The starting design is a helical minibinder of 94 residues, set against a 50S ribosomal protein L7Ae-like protein from Eubacteriaceae, whose sequence here may cover just one domain. All structures and binding effects that follow are computed, and none has been measured.

Target sequence: MPNGSLMKIDVETFKSSPKVIGLNQTMKKMRKDEIRFVVLAEDCDAHIAETVKEACKTHQVHCIVAGTKAEIGKACEIDRPAAVIGFLDE

Starting design: GPEEELARALEAFLDALGRRLSERDIDYLLEHLGDREPSLDEFLDFVSDVFSYPLERIQRIIQFIEEKGISDEEADRIFRRLFRRFIRELRRRR

A model of the two together, with the target as the first chain:
Amino acid sequence: MPNGSLMKIDVETFKSSPKVIGLNQTMKKMRKDEIRFVVLAEDCDAHIAETVKEACKTHQVHCIVAGTKAEIGKACEIDRPAAVIGFLDE
Amino acid sequence: GPEEELARALEAFLDALGRRLSERDIDYLLEHLGDREPSLDEFLDFVSDVFSYPLERIQRIIQFIEEKGISDEEADRIFRRLFRRFIRELRRRR
């Protein structure tokens, strides 16, 4: 079956948009008000998911749950899984 | 001072991580990071995403850095020297 949840986000966005990869890098940018929106893996650790969702509420940043860590890593063209992607403001 | 405390905390973190890594984990880490100089944040995100390393331990490092006002540049400088030693130790184990 198709990876429907990752289909919510355009593949070109993952490849071409400026972003940081990882919880810590995303949180740093978010505190500086530099994050446009966040993608969070469907299979990330519950504590990570809770931390990200709470931060997104605090900073009024959209949080999109889409794809597995493996799918997100592949979409970003990195050779590893990734739980959190922070897409940067322009 | 706080820089010396960070160095000790990072040494302990790397020692604990090294004891947790299987031979396959070591090979994977060396393949991806062995010839690189990642920032502390890149490294912490790598071990969290790839090895599911306990978030609590990672957050303690980040919180300490923020609470003591240690700059990214200083934290990376401290980390880099410890990371190079860590990589050498992992290579010796192979």

The binder's third helix lies across the middle of the site. Its Asp45 hydrogen bonds to the backbone of target Leu23, Asn24 and Gln25, where a helix begins. Binder Asp49 forms a salt bridge with target Arg80, in a loop that binder Phe46 and Val50 also lean on. From the second helix, Tyr28 and His32 hydrogen bond to target Asp79. From the fourth, Leu55 rests against target Leu23, His47 and Ile48. Binder Asp41 and Asp72 pair with target Lys28, and binder Glu66 with target Arg31.

The first design makes the swap D49E, and predicted affinity rises. Binder Asp49 already pairs with target Arg80 and hydrogen bonds to the backbone of Ala83. Glutamate keeps both, adds a hydrogen bond to the backbone of target Leu23, and packs against Gly22 and Ala83 in place of Ala82. Its own backbone also bonds to target Lys69. The extra methylene probably lets the same charge span two stretches of target backbone. Nearby, binder Ser52 gains a hydrogen bond to the target's Asp45, and binder Asp41 replaces binder Asp45 in bonding to the side chain of target Asn24. This becomes the best design so far.

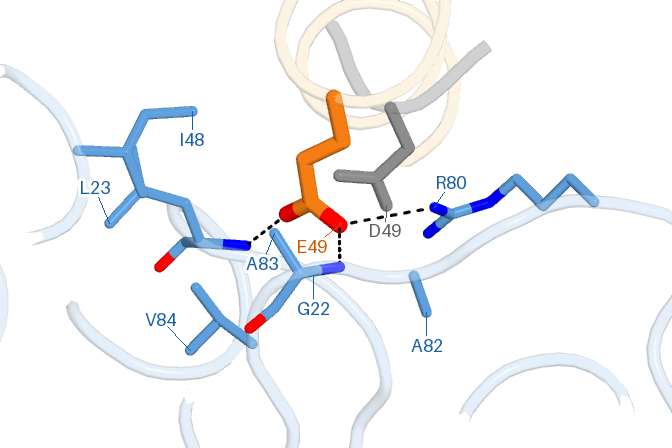
D49E near target Leu23, Arg80 and Ala83, with the old side chain in gray, the new one in orange and target residues in blue. Here and below, any dashes link polar atoms that lie close in one sampled model; the description keeps to bonds found in a majority of the models.

With D45N, predicted affinity falls sharply. Binder Asp45 sits against the backbone of target Leu23, Asn24 and Gln25, and with asparagine there the complex has no reliable placement. Backbone NH groups at the start of a helix lack their usual partners and welcome a negative charge. Asparagine is nearly the same size, but it is neutral and trades an acceptor oxygen for a donor, which likely spoils that match. Asp45 stays.

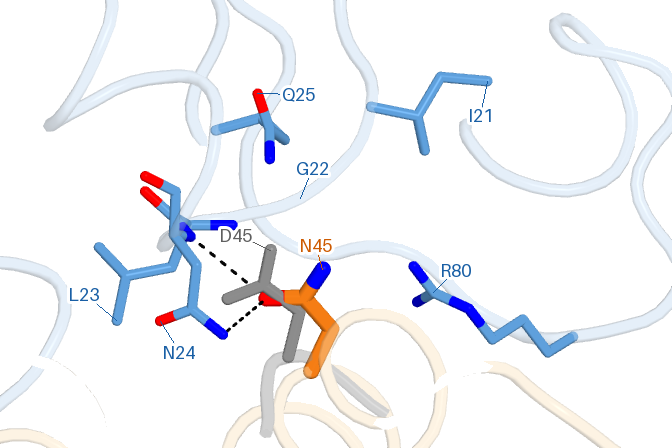
D45N beside target Gly22, Leu23, Asn24 and Gln25.

Next comes D41T, a predicted loss. Binder Asp41, one turn from Asp45, forms a salt bridge with target Lys28 and a hydrogen bond with Asn24. Threonine only packs against target Asn24 and Gln25. Binder Asp45 recovers its bond to the Asn24 side chain, but that does not appear to make up for the missing charge pair. The swap is dropped.

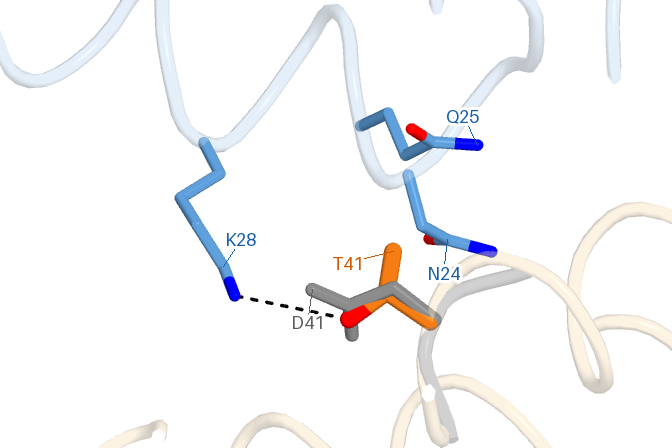
D41T with target Asn24, Gln25 and Lys28.

H32V and F46I go in together, and the modelled interaction gets stronger. Binder His32 touches target Asp79 and hydrogen bonds to its backbone, whereas valine only grazes Asp79 and Arg80. At binder position 46, isoleucine lies against target Arg80 as phenylalanine did. The hydrogen bond to the side chain of target Asn24 passes from binder Asp41 back to Asp45. Compact aliphatic side chains may fit better around the arginine's hydrocarbon stem, though the contacts give no clear reason and neither swap can be credited alone. Both are carried forward.

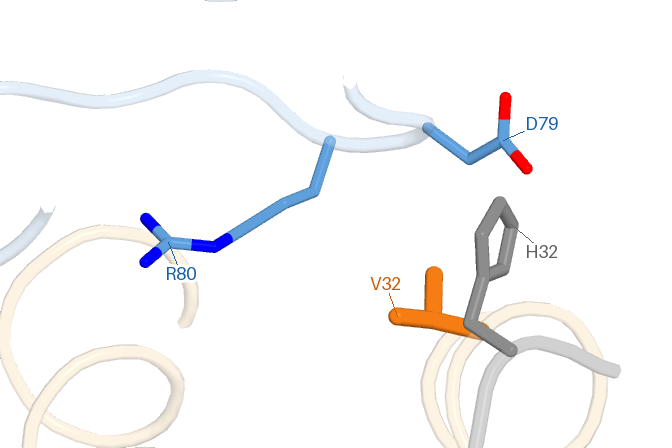
H32V next to target Asp79 and Arg80.

Pairing E49Y with Q59N makes predicted affinity much lower. No dependable complex emerges, so there are no new contacts to read. Binder Gln59, in the fourth helix, only brushes target Thr51, while Glu49 links target Leu23, Ala83 and Arg80. A bulky, neutral tyrosine cannot form the salt bridge and is the likelier culprit, but the two swaps are not separated. Neither is kept.

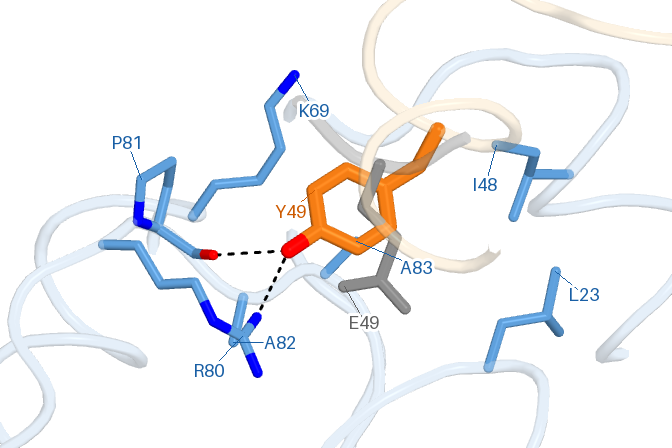
E49Y among target Leu23, Lys69, Arg80 and Ala83.

The design with R19E and E49D shows a large predicted loss. Binder position 19, in the first helix, has no lasting hold on the target with either charge. Aspartate at 49 still pairs with target Arg80, but loses the hydrogen bonds to the backbone of Leu23 and Ala83. Binder Asp45 also stops packing on target Leu23, and binder Ser52 lets go of the target's Asp45. Together with the first design, this suggests that reach matters at 49 as well as charge, although the reversal at 19 may contribute. Arg19 and Glu49 remain.

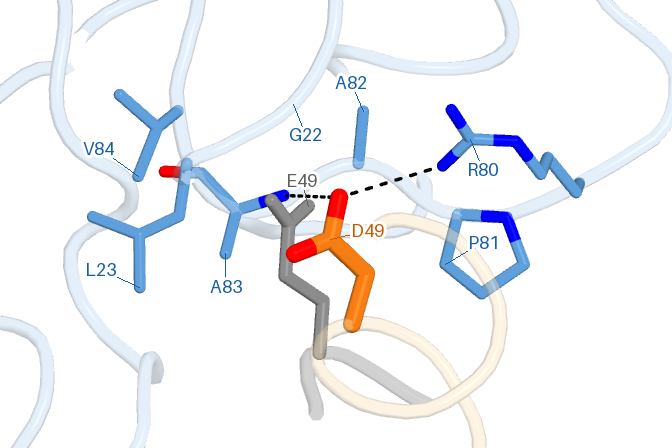
E49D with target Gly22, Leu23, Arg80, Ala82 and Ala83.

Q63E leaves predicted affinity essentially unchanged. Binder position 63, in the fourth helix, makes no consistent target contact as glutamine or as glutamate. An added negative charge seems to offer little when it has no partner, and the best design so far keeps Gln63.

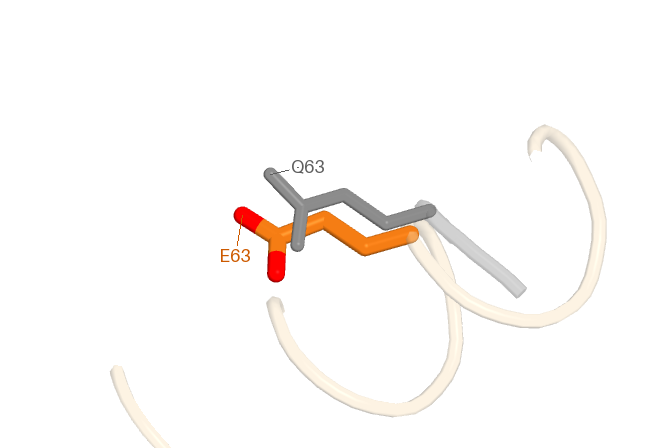
Q63E, with no target residue close enough to be drawn.

When V32L, L44R and I46V are combined, the modelled interaction gets far weaker. Beforehand, binder Ile46 packs against target Arg80, Val32 skims Asp79 and Arg80, and Leu44 is only just in touch with Asn24. Afterwards the binder cannot be placed with confidence. Resizing both side chains near the arginine could upset their fit, and a positive charge between binder Asp41 and Asp45 could disturb that acidic stretch. The cause cannot be assigned, and all three swaps are discarded.

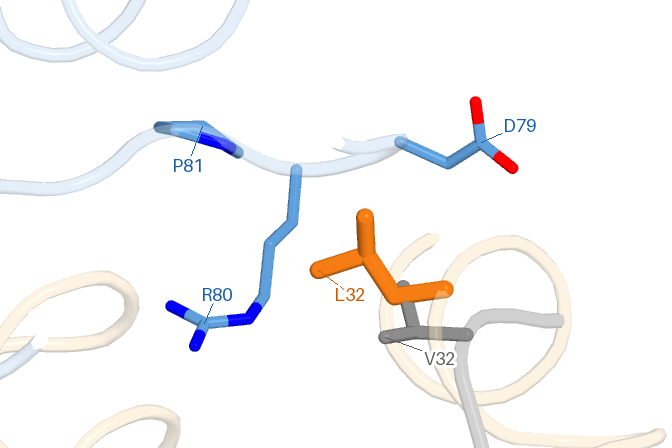
V32L beside target Asp79, Arg80 and Pro81.

The next design carries G18A, L82E and F83L, and predicted affinity increases. Binder position 18 is in the first helix and positions 82 and 83 are in the fifth, none in regular contact with the target before or after. Elsewhere, binder Val32 now packs on target Arg80 and Val50 on Pro81, while Asp41 shifts its packing from Gln25 to Lys28. Alanine favors a helix more than glycine does, and the set may adjust how the binder's helices sit together. Any such effect is indirect and cannot be traced to one swap. All three join the best design so far.

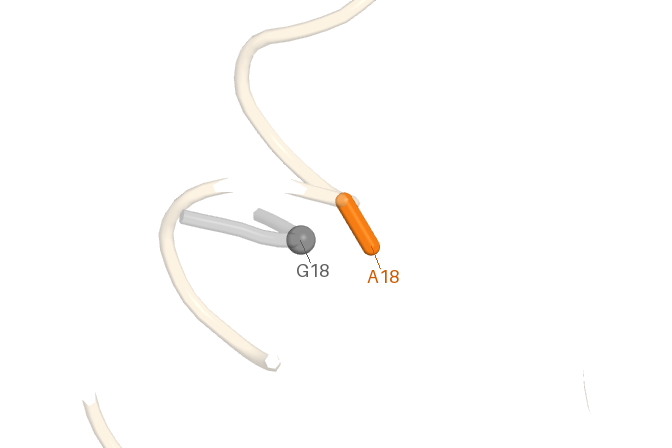
G18A, which has no target residue near enough to show.

V50G with L55F brings a steep fall in predicted affinity. Binder Val50 covers target Arg80 and Pro81, whereas glycine hardly reaches Pro81. Phenylalanine at binder position 55 keeps leucine's contacts with target His47 and Ile48 but loses Leu23. The backbone of binder Glu49 also loses its bond to target Lys69, though binder Asp72 gains packing on Lys28. Thinner nonpolar contact in two places, along with a glycine that may loosen the third helix, plausibly explains the result. Both swaps are left behind.

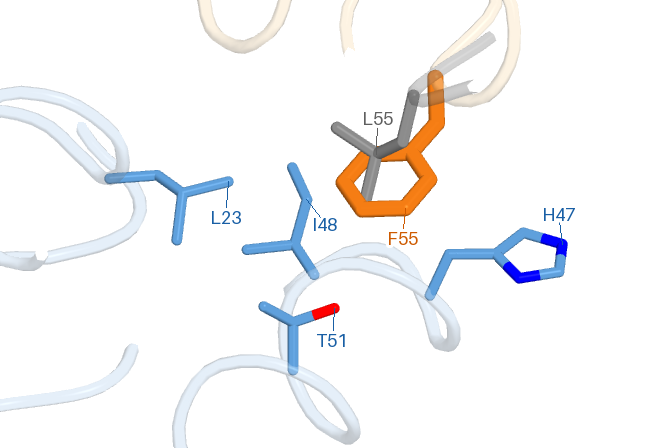
L55F facing target Leu23, His47, Ile48 and Thr51.

With D41S and D45S, predicted affinity decreases greatly. Binder Ser41 lies against target Gln25 and has no salt bridge to Lys28. Binder Ser45 still hydrogen bonds to target Asn24 and Gln25 and to the backbone of Leu23 and Asn24, but loses the backbone of Gln25 and its packing on Leu23 and Asn24. Target Leu23 also loses binder Leu55 while gaining packing from Glu49. Much of the hydrogen bonding survives, so the missing negative charges probably matter, as the single swaps at both positions suggested. The aspartates are retained.

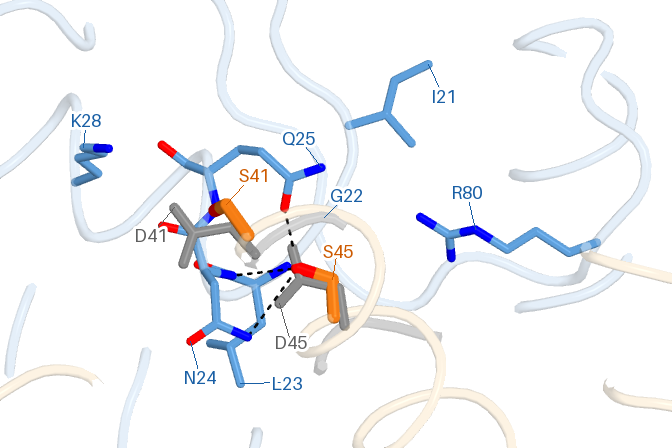
D45S and D41S along target Gly22, Leu23, Asn24, Gln25 and Lys28.

Predicted affinity is also far lower with D41Q and E42Y. Like threonine and serine, glutamine at binder position 41 touches target Gln25 and leaves Lys28 without that salt bridge. Binder Glu42 has only a glancing contact with Gln25, and its tyrosine replacement packs on target Arg80. Binder Val50 loses target Pro81, while Glu49 gains packing on Leu23. The new aromatic contact evidently fails to offset the other changes, which include removing two acids from a face that meets basic residues. The pair is set aside.

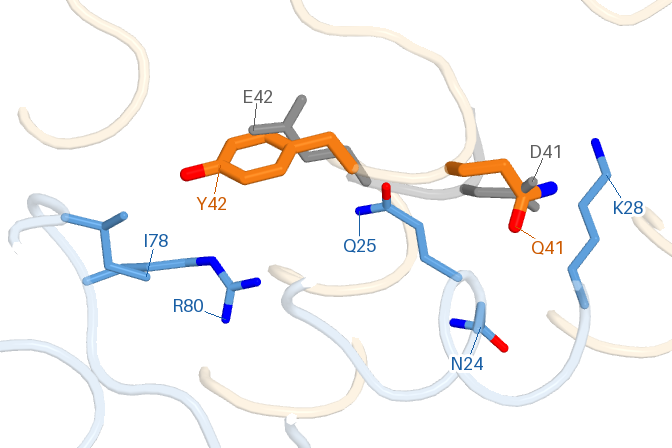
D41Q and E42Y with target Asn24, Gln25, Lys28 and Arg80.

A design combining V32Q and L55M makes the modelled interaction much weaker. Binder Gln32 hydrogen bonds to the backbone of target Asp79, as the original histidine did, but gives up valine's packing on Arg80. Binder Met55 touches target Leu23 and loses His47 and Ile48. Branched leucine may fill this patch better than a slender, flexible methionine, though either swap could be responsible. Val32 and Leu55 stay.

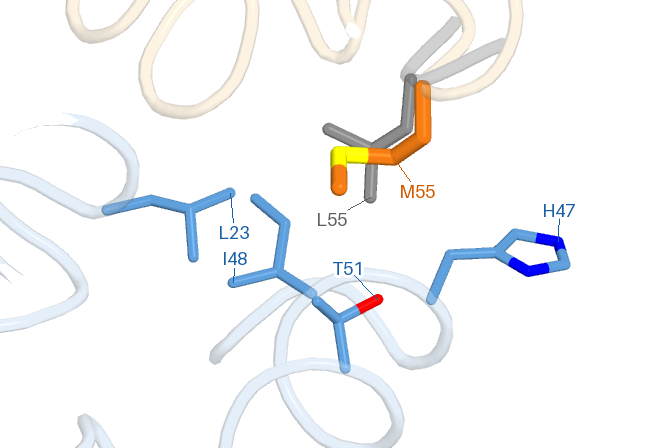
L55M near target Leu23, His47, Ile48 and Thr51.

D41W, E42S and E49M together produce a large predicted loss. The complex has no trustworthy arrangement. Three acids leave the binder's third helix at once, including Asp41, which pairs with target Lys28, and Glu49, which pairs with Arg80 and bonds to the target backbone. Neither tryptophan nor methionine can take over a salt bridge, which is a likely explanation, although the share of each swap is unknown. None is adopted.

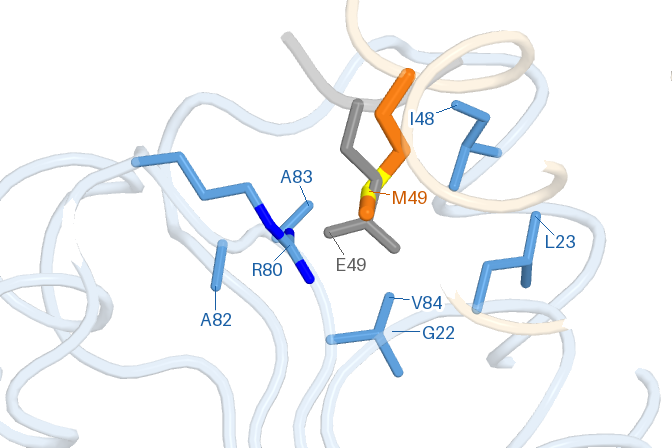
E49M among target Gly22, Leu23, Arg80 and Ala83.

L55F now appears alone, and predicted affinity falls. Here the binder's phenylalanine keeps leucine's contacts with target Leu23, His47 and Ile48 and adds Thr51, so the contacts do not explain the loss. A flat, rigid ring may simply fit less well. The drop is smaller than when V50G accompanied it, which suggests that the glycine added a cost of its own. Leu55 is kept.

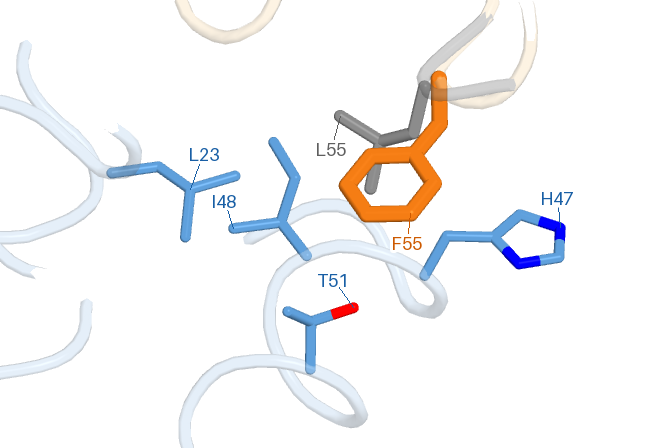
L55F against target Leu23, His47, Ile48 and Thr51.

With Y28K and Q59I, predicted affinity decreases. By now binder Tyr28 makes only light contact with target Asp79, Arg80 and Pro81. Lysine makes no stable contact, not even with the acidic Asp79, and binder position 59 has none before or after. The tyrosine may help shield the loop or support the binder's fold, but such slight contact changes leave the cause open. Neither swap is carried forward.

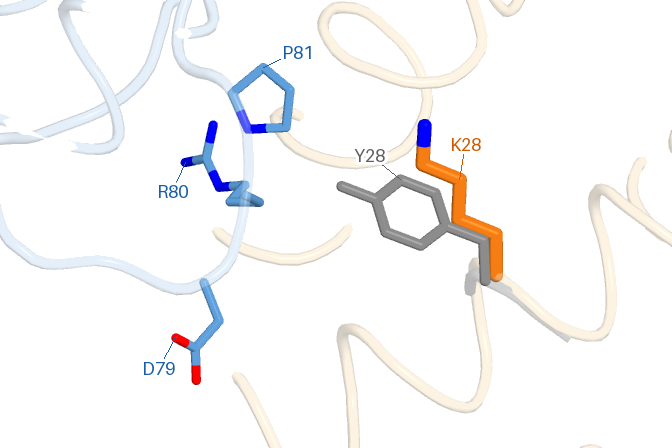
Y28K beside target Asp79, Arg80 and Pro81.

The best design overall carries G18A, H32V, F46I, D49E, L82E and F83L. Its predicted affinity is much higher than that of the starting design, and its interface is modelled with confidence.

Final design: GPEEELARALEAFLDALARRLSERDIDYLLEVLGDREPSLDEFLDIVSEVFSYPLERIQRIIQFIEEKGISDEEADRIFRRELRRFIRELRRRR

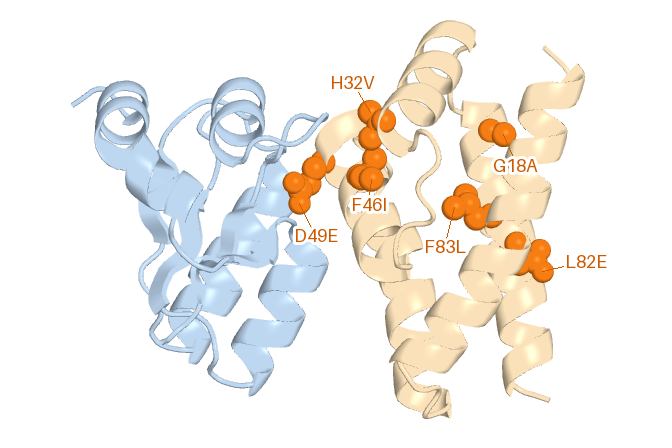
The whole final complex, with the target in pale blue, the binder in pale orange and side chains that differ from the start as orange spheres.

Against this target, the predictions favor precisely placed acids on the binder's third helix. These are aspartate at 45 for the backbone of target Leu23 to Gln25, glutamate at 49 to reach target Leu23, Ala83 and Arg80, and aspartate at 41 for target Lys28. Binder Glu66 and Asp72 add salt bridges to target Arg31 and Lys28, and Ile62 packs on Asn24, though none of these three is varied.

Around the acids, the predictions favor branched aliphatic side chains: binder Val32, Ile46 and Val50 against the target's Arg80 loop, and Leu55 against target Leu23, His47 and Ile48. Support for the first three comes only from combined swaps, as does the case for Tyr28 and for Ala18, Glu82 and Leu83 away from the interface. They argue against neutralizing the central acids, shortening Glu49 or putting an aromatic ring at 55, and probably against glycine at 50. An extra contact is not enough to raise predicted affinity, which seems to depend on charge, reach and shape all suiting the site.